Engineer: What surface of the target does the binder cover? The target is a bacterial DUF86 domain-containing protein, and the binder is a nanobody, numbered sequentially along its chain.

Target sequence: MRDYKLYLSDILESAKKILDYTKNITYDEFMLDSKTIDAVVRNLEIIGEAANKIPEKITALYPEIPWRSMIGMRNLLVHEYFGVSIKIIWETIKRDIPDLIKKIENINL

Starting nanobody: QVQLQESGGGLVQAGGSLRLSCAASGNPDDLRIMGWYRQAPGKEREFVAAINSEGLTAYADSVKGRFTISRDNAKNTVYLQMNSLKPEDTAVYYCASKGREYWGQGTQVTVSS

Backbone model:
């Protein structure tokens, strides 16, 4: 029970770091910033790893949270040496990460 | 703690050239990506060009092939060479660092027909 709340906190913290690292930049600037790209990728991996450790009995209580998408992104990043599209990462940052933060913040931790 | 000072704006005839300069100071981490934005009257600020500390560049489609961004890391100065200027390039040009987090005061570029 307590362990899953720590994993939810890890997801939220990493998602907020991603937004902080990428605030006020354009896609064109993001493509030039390999340090920021690496930091974003690491935090997406942390998010998916934490999501994967949450028991199914818990994830079933929150079907609005995109558990499969988070785990899928992590698996793609881990297994694709050169195949990760910077555009896909950018769309994840701009579309999915803000929504994820809202959904997790609606859970009383 | 980033300070950015633009210079080099002015009035130029269509087809002409201008070179903008941006003298920068501050934390080196905040100056890794530097660039230029512009704002025409009644429009939102738009991206023009950016350059990283290693010299890699990106350009807006509207300026690609006409504008060249460069930097001198020893002087902490970024340049925008603007060639083949058009009336639609008329705007206030802002030096920026760390995306849109830090701005200079802007320099006016006016292109007359």
């Amino acid at each position: 029970m307590r362990d899953y709340k720590l994993y939810l906190s890890d997801i939220l913290e990493s998602a907020k770091k991603i937004l902080d690292y990428t605030k006020n930049i354009t896609y064109d600037e993001f493509m030039l910033d390999s340090k920021t790209i690496d930091a974003v990728v690491r935090n997406l991996e942390i998010i998916g790893e934490a999501a994967n450790k949450i028991p199914e009995k818990i994830t079933a209580l929150y079907p609005e949270i995109p558990w499969r998408s988070m785990i899928g992104m992590r698996n793609l990043l881990v297994h694709e040496y050169f195949g990760v599209s910077i555009k896909i990462i950018w769309e994840t940052i701009k579309r999915d990460i803000p929504d994820l933060i809202k959904k997790i913040e609606n859970i009383n931790l | 703690q980033v300070q950015l000072q633009e210079s080099g704006g002015g009035l130029v005839q269509a087809g002409g050239s201008l070179r903008l300069s941006c003298a920068a100071s501050g934390n080196p981490d905040d100056l890794r990506i530097m660039g230029w934005y512009r704002q025409a009257p009644g429009k939102e600020r738009e991206f023009v060009a950016a350059i990283n500390s290693e010299g890699l560049t990106a350009y807006a489609d509207s300026v690609k092939g006409r504008f060249t961004i460069s930097r001198d890391n020893a002087k902490n100065t970024v340049y925008l060479q603007m060639n083949s200027l058009k009336p639609e390039d008329t705007a206030v040009y802002y030096c920026a660092s760390k995306g849109r987090e830090y701005w200079g005061q802007g320099t006016q570029v006016t292109v007359s027909s």

Analyst: It covers a short stretch of helix and loop. The target offers N24, I25 and T26 in a loop, then acidic D28 and E29, hydrophobic L32, and charged D33 and K35. Every structure and outcome here is computed rather than measured.

Engineer: The first step is A50I in CDR2, where the alanine grazes the target's E29 and L32. How does it look for binding?

Analyst: Poor; predicted binding deteriorates, and the nanobody has no reliable placement. The larger side chain may be hard to fit among its present neighbours. The start remains our working design.

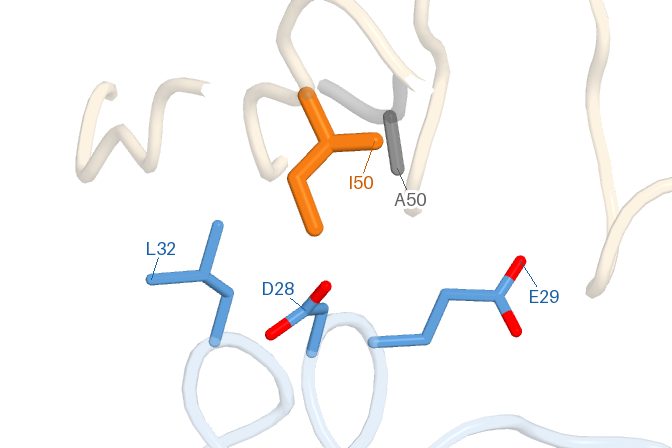
A50I beside the target's D28, E29 and L32, with the old side chain gray, the new one orange and target residues blue. Dashes in these pictures mark polar contacts in a single prediction; a bond that most other predictions lack is treated as absent in the text.

Engineer: R100 in CDR3 rests against the target's N24, and their backbones share a hydrogen bond. In the model, does R100M tighten or loosen the complex?

Analyst: It loosens the modelled complex and leaves the pose uncertain. Methionine keeps the backbone, so the loss probably involves arginine's charged tip, which suits an acidic surface. R100 stays.

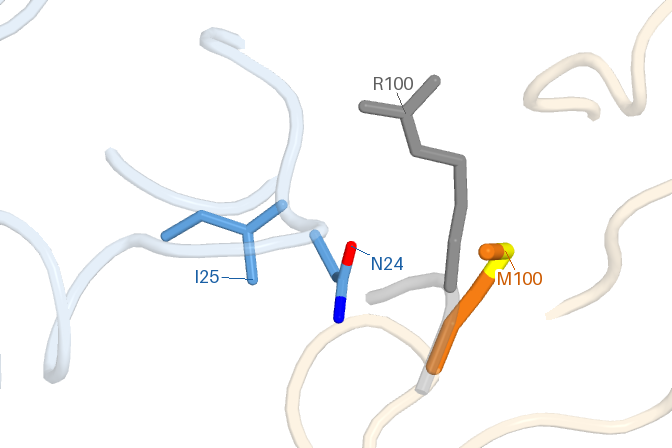
R100M with the target's N24 and I25.

Engineer: L56 in CDR2 only brushes the target's L32. With L56G, would binding suffer?

Analyst: No, it is predicted to improve. Glycine keeps the same faint contact, so the interface offers no explanation, though the loop may benefit from extra backbone freedom. G56 enters the working design.

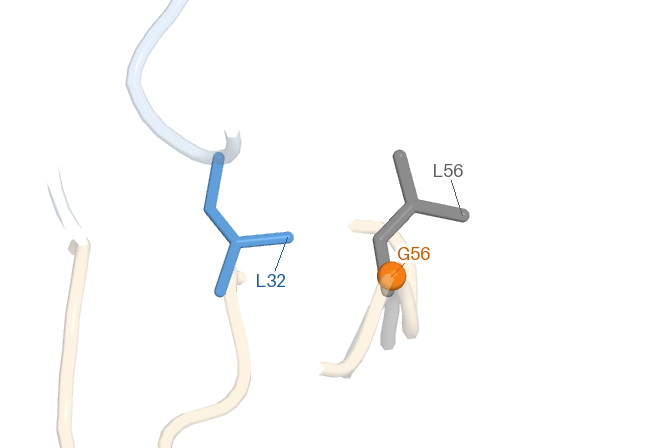
L56G near the target's L32.

Engineer: Next come D29G, R32K and G56V. The binder's D29 forms a salt bridge with the target's K35, its R32 bridges to D33 and lies against K35, and G56 skims L32. Which way does affinity move?

Analyst: Sharply downward in the prediction, with no dependable pose. Removing one charge partner and shortening another could unseat CDR1, but the three effects can't be separated. None is kept.

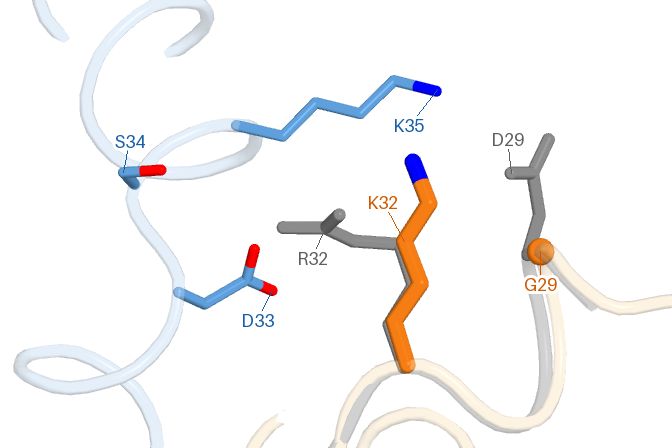
R32K and D29G laid onto the earlier design's pose, with the target's D33, S34 and K35.

Engineer: Now A50P, K98Y and G99D. A50 grazes the target's E29 and L32. In CDR3, K98 and G99 lightly touch its N24 and I25, and G99 also reaches E29. How does this compare with the working design?

Analyst: It is predicted to bind far worse, and its position is unresolved, so we drop it. Proline could distort the strand, or the added negative charge could repel the target's E29.

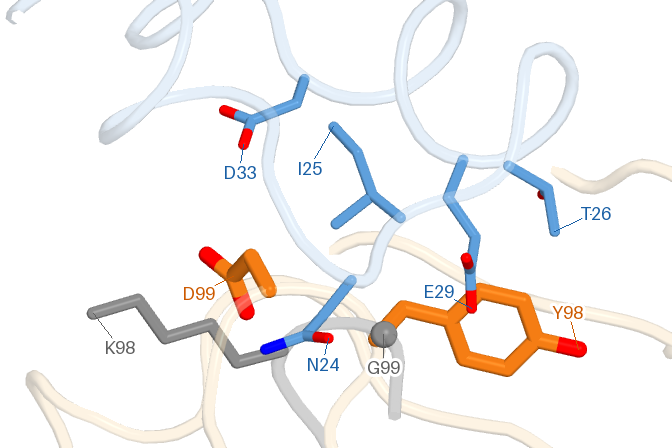
K98Y and G99D laid onto the earlier design's pose, with the target's N24, I25, T26, E29 and D33.

Engineer: The binder's I33 in CDR1 nestles against the target's E29, L32 and D33. Is binding preserved, improved or reduced after I33N?

Analyst: Greatly reduced in the model, which finds no convincing pose. Isoleucine probably supplies a nonpolar surface for the leucine and the carbon stems of the acids, which polar asparagine cannot replace. I33 stays.

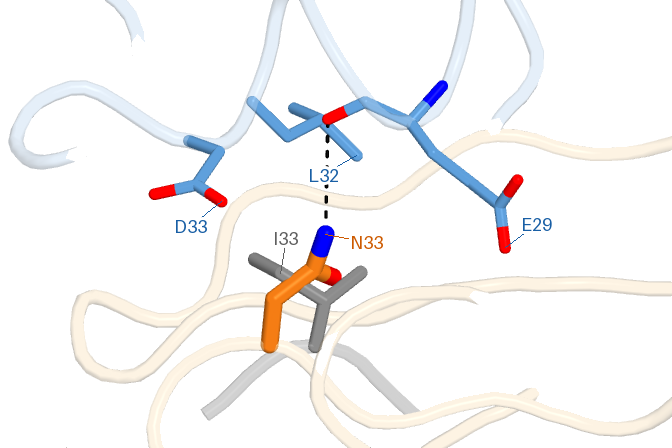
I33N against the target's E29, L32 and D33.

Engineer: What is the outlook for D29W, at the binder aspartate that pairs with the target's K35?

Analyst: Very poor; predicted binding falls steeply and the docking becomes unreliable. Tryptophan adds bulk and cannot form the salt bridge, and either could matter. We keep the aspartate.

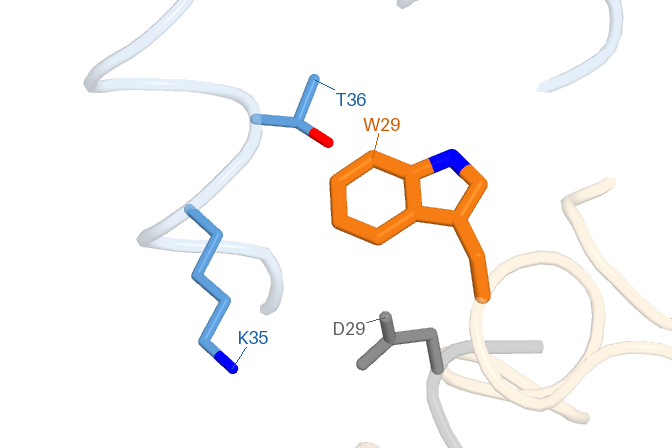
D29W near the target's K35 and T36.

Engineer: S53T and Y59L are both in CDR2. S53 has no lasting target contact, and Y59 just reaches D28. Does the complex tighten or loosen?

Analyst: The modelled complex tightens. Neither new residue holds a contact, but the binder's E101 now lies against the target's N24. That suggests an indirect adjustment, which I can't assign to either swap. Both are carried forward.

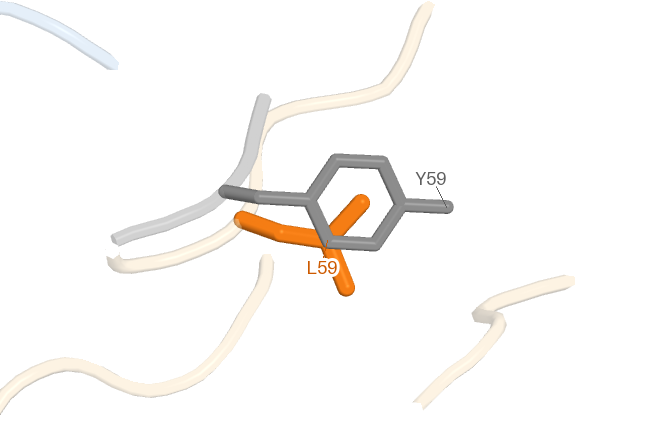
Y59L, with no target residue close enough to be drawn.

Engineer: K98 sits lightly on the target's N24 and I25. Would K98R hurt binding?

Analyst: No, predicted binding holds about steady. Arginine keeps the charge and the same marginal contacts, apparently finding no new partner here. The working design retains K98.

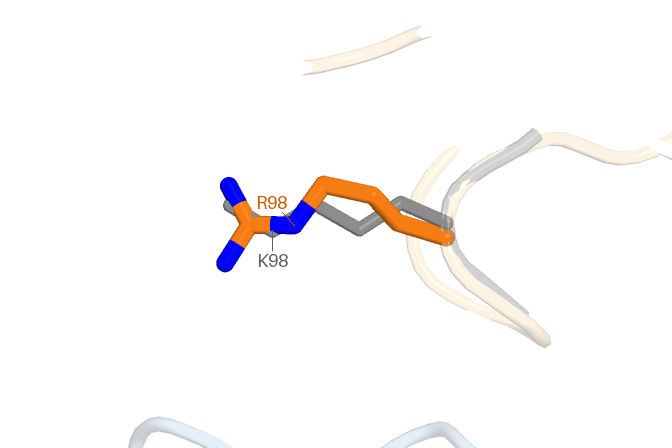
K98R, with no target residue near enough to be drawn.

Engineer: Take I33F, R100N and E101L. I33 fits against the target's E29, L32 and D33, while R100 and E101 both rest on N24, R100 with its backbone hydrogen bond. Where does affinity go?

Analyst: The computed affinity goes far down, and no pose is trustworthy. A rigid ring may crowd position 33, but CDR3 also loses two charged contact residues, so the cause is unclear. All are discarded.

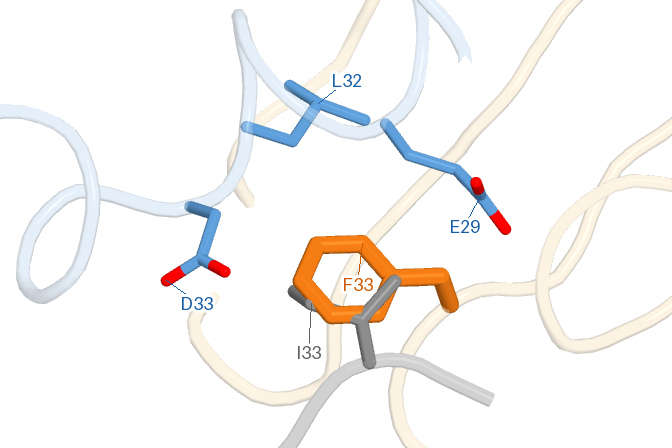
I33F with the target's E29, L32 and D33.

Engineer: The next step combines I33V, N52S and G56Y. I33 has those same partners, N52 in CDR2 hydrogen-bonds to the backbone of the target's L32, and G56 brushes that leucine. How does it compare?

Analyst: It is expected to bind much worse than the working design, which stands. Valine keeps isoleucine's partners and tyrosine only skims L32, while the shorter serine loses the hydrogen bond. That loss is a plausible cause, though it isn't isolated.

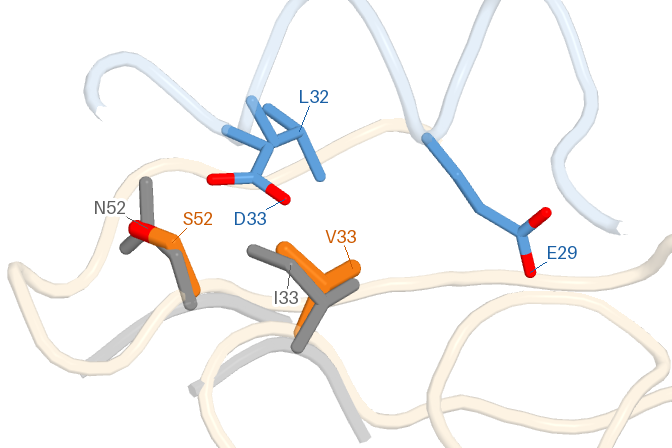
I33V and N52S with the target's E29, L32 and D33.

Engineer: A50I returns, now alongside G56, T53 and L59. The alanine still grazes the target's E29 and L32. Is binding preserved, improved or reduced?

Analyst: Heavily reduced, by prediction, again without a settled pose. Those CDR2 changes apparently don't help accommodate isoleucine, so A50 remains.

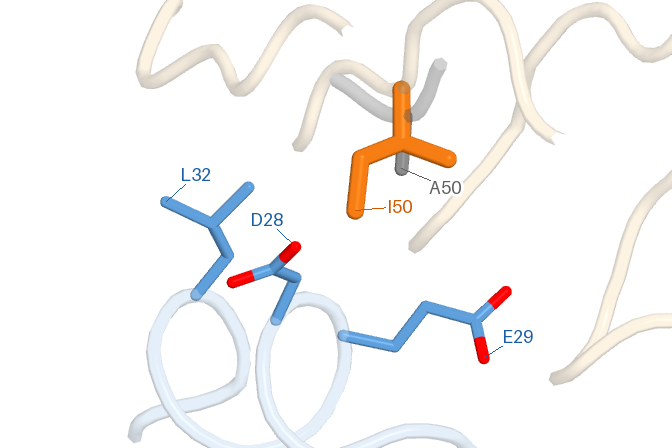
A50I next to the target's D28, E29 and L32.

Engineer: How do G56K and E101R look? G56 is barely in reach of the target's L32, and E101 leans on N24.

Analyst: Unfavorable; modelled binding weakens. Lysine does settle against L32, but R101 has no stable contact. Losing the N24 contact or glycine's flexibility may outweigh the added packing. Neither is adopted.

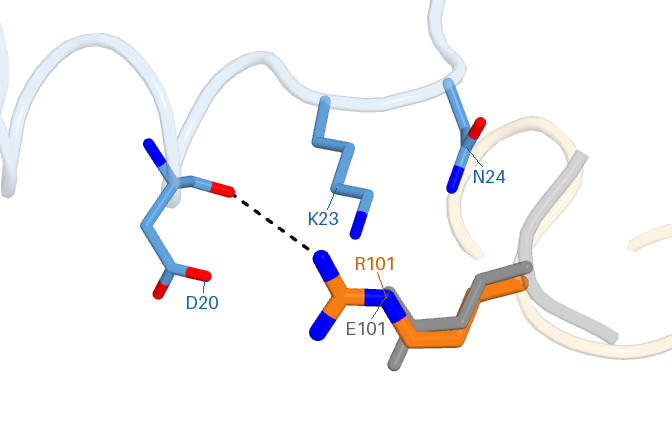
E101R with the target's D20, K23 and N24.

Engineer: S97 in CDR3 makes no consistent contact with the target. Does S97N tighten or loosen the complex?

Analyst: It loosens the predicted complex greatly, leaving the placement in doubt. No direct contact explains that. Perhaps a larger residue at the loop's base disturbs CDR3 in these surroundings. S97 stays.

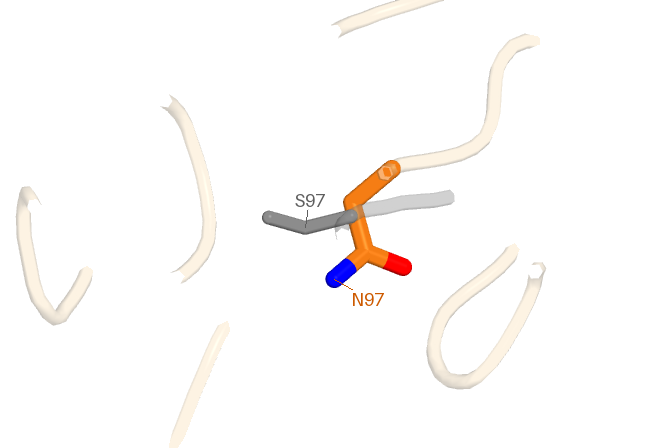
S97N, with no target residue close enough to be drawn.

Engineer: Now D29E, L59Y and E101R. The binder's D29 pairs with the target's K35, L59 has no regular contact, and E101 rests on N24. Would binding suffer?

Analyst: Yes, it is predicted to suffer. The new glutamate loses the salt bridge, Y59 makes no steady contact, and R101 only grazes N24. The bridge seems to need the right length as well as charge, though any of the swaps could contribute. We keep none.

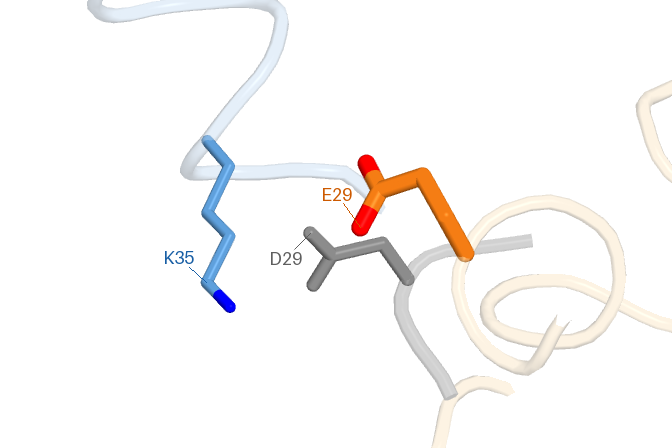
D29E near the target's K35.

Engineer: G99 lightly touches the target's N24, I25 and E29, and E101 lies against N24. Which direction does affinity take with G99M and E101Q?

Analyst: Steeply downward in the model, with no credible pose. Both variants replacing G99 fare badly, hinting at little room there, but neither changes it alone. The working design is unchanged.

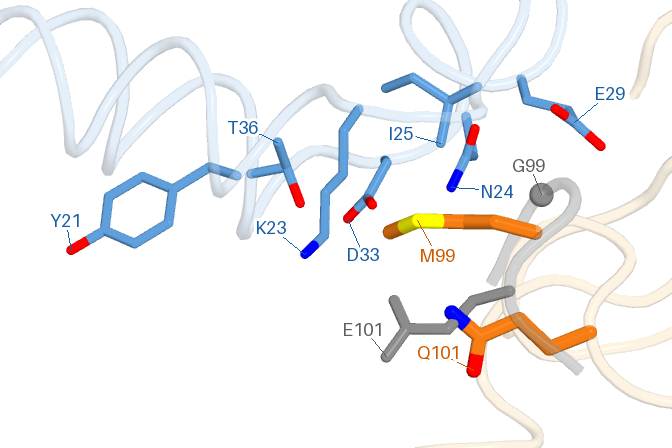
G99M and E101Q with the target's Y21, K23, N24, I25, E29, D33 and T36.

Engineer: Next, A50I, S97N and K98R go in together. A50 grazes the target's E29 and L32, S97 has no firm contact, and K98 brushes N24 and I25. How does this compare with the working design?

Analyst: It is predicted to bind far better, and becomes the working design. I50 packs against the target's D28, E29 and L32, while N97 just touches E29. R98 lies on I25, forms a salt bridge with D33, and hydrogen-bonds to T36 and the backbone of Y21.

Elsewhere, N52 now packs against the target's L32, G99's backbone hydrogen-bonds to E29, and R100 hydrogen-bonds to N24's backbone. In the framework, Y37 loses its hydrogen bond to the target's E29, and F47 leaves D28 and E29.

Singly on the same background, two of these swaps are strongly unfavorable and K98R is neutral. The gain therefore depends on combination, probably through a shifted fit that makes room for isoleucine and brings arginine to its partners.

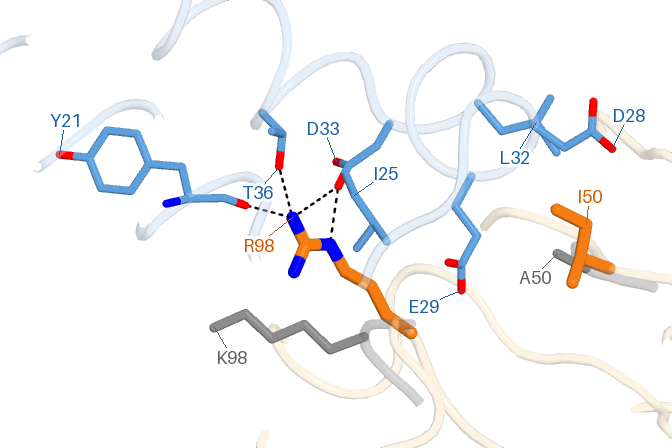
K98R and A50I with the target's Y21, I25, D28, E29, L32, D33 and T36.

Engineer: N52 now both packs against the target's L32 and bonds to its backbone, and A58 in CDR2 sits on D28. Is binding preserved, improved or reduced with N52H and A58P?

Analyst: Predicted binding is severely reduced, and the pose is no longer dependable. Histidine may not reproduce asparagine's bonding geometry, or proline may distort the strand. Both are left out.

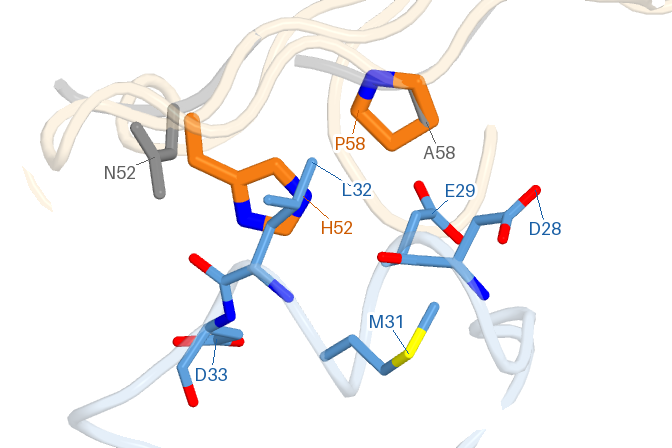
N52H and A58P laid onto the earlier design's pose, with the target's D28, E29, M31, L32 and D33.

Engineer: Here R100 hydrogen-bonds to the backbone of the target's N24 and forms a salt bridge with E29. How does R100N look?

Analyst: Poor; computed binding declines. Asparagine holds no steady contact, presumably lacking the reach and charge. That fits the earlier result with uncharged methionine, and R100 stays.

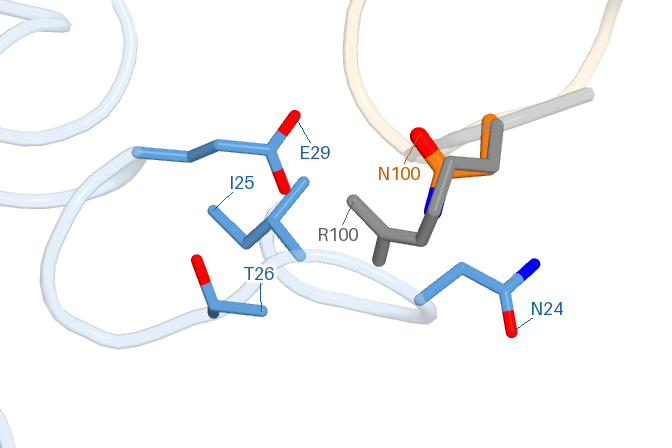
R100N with the target's N24, I25, T26 and E29.

Engineer: Which design comes out best overall?

Analyst: The one carrying A50I, S53T, L56G, Y59L, S97N and K98R. It is predicted to bind far better than the start, with a confidently modelled interface.

Its sequence: QVQLQESGGGLVQAGGSLRLSCAASGNPDDLRIMGWYRQAPGKEREFVAIINTEGGTALADSVKGRFTISRDNAKNTVYLQMNSLKPEDTAVYYCANRGREYWGQGTQVTVSS

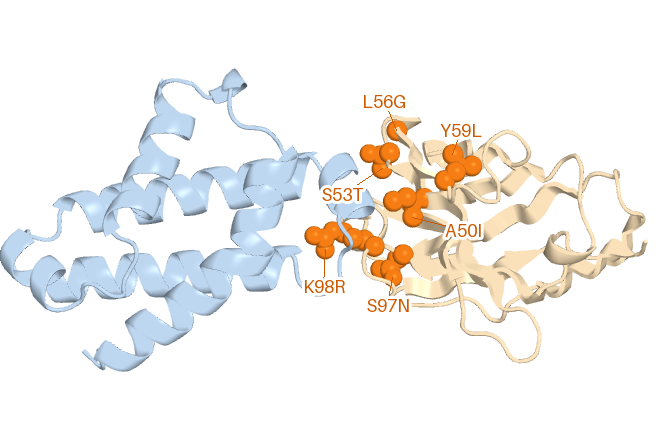
The whole final complex, with the target pale blue, the binder pale orange and side chains that differ from the start as orange spheres.

Engineer: So what does this target want from a binder?

Analyst: The predictions favor a nonpolar center flanked by well-placed charges. The binder's I33 and I50 cover the target's L32 and neighbouring acids, while N52 bonds to that leucine's backbone and small A58 rests on D28. Arginines at binder positions 32 and 98 engage the target's D33 and T36, and R100 engages E29 and N24. The binder's D29 pairs with the target's K35, although R32 also sits near that like charge. Glycine is favored at 56 and, less certainly, at 99.

The models argue against a polar residue at 33, bulk in place of the binder's aspartate at 29, and uncharged replacements at 100. They also argue against introducing I50 or N97 alone, since these are favored only in the combination that includes R98.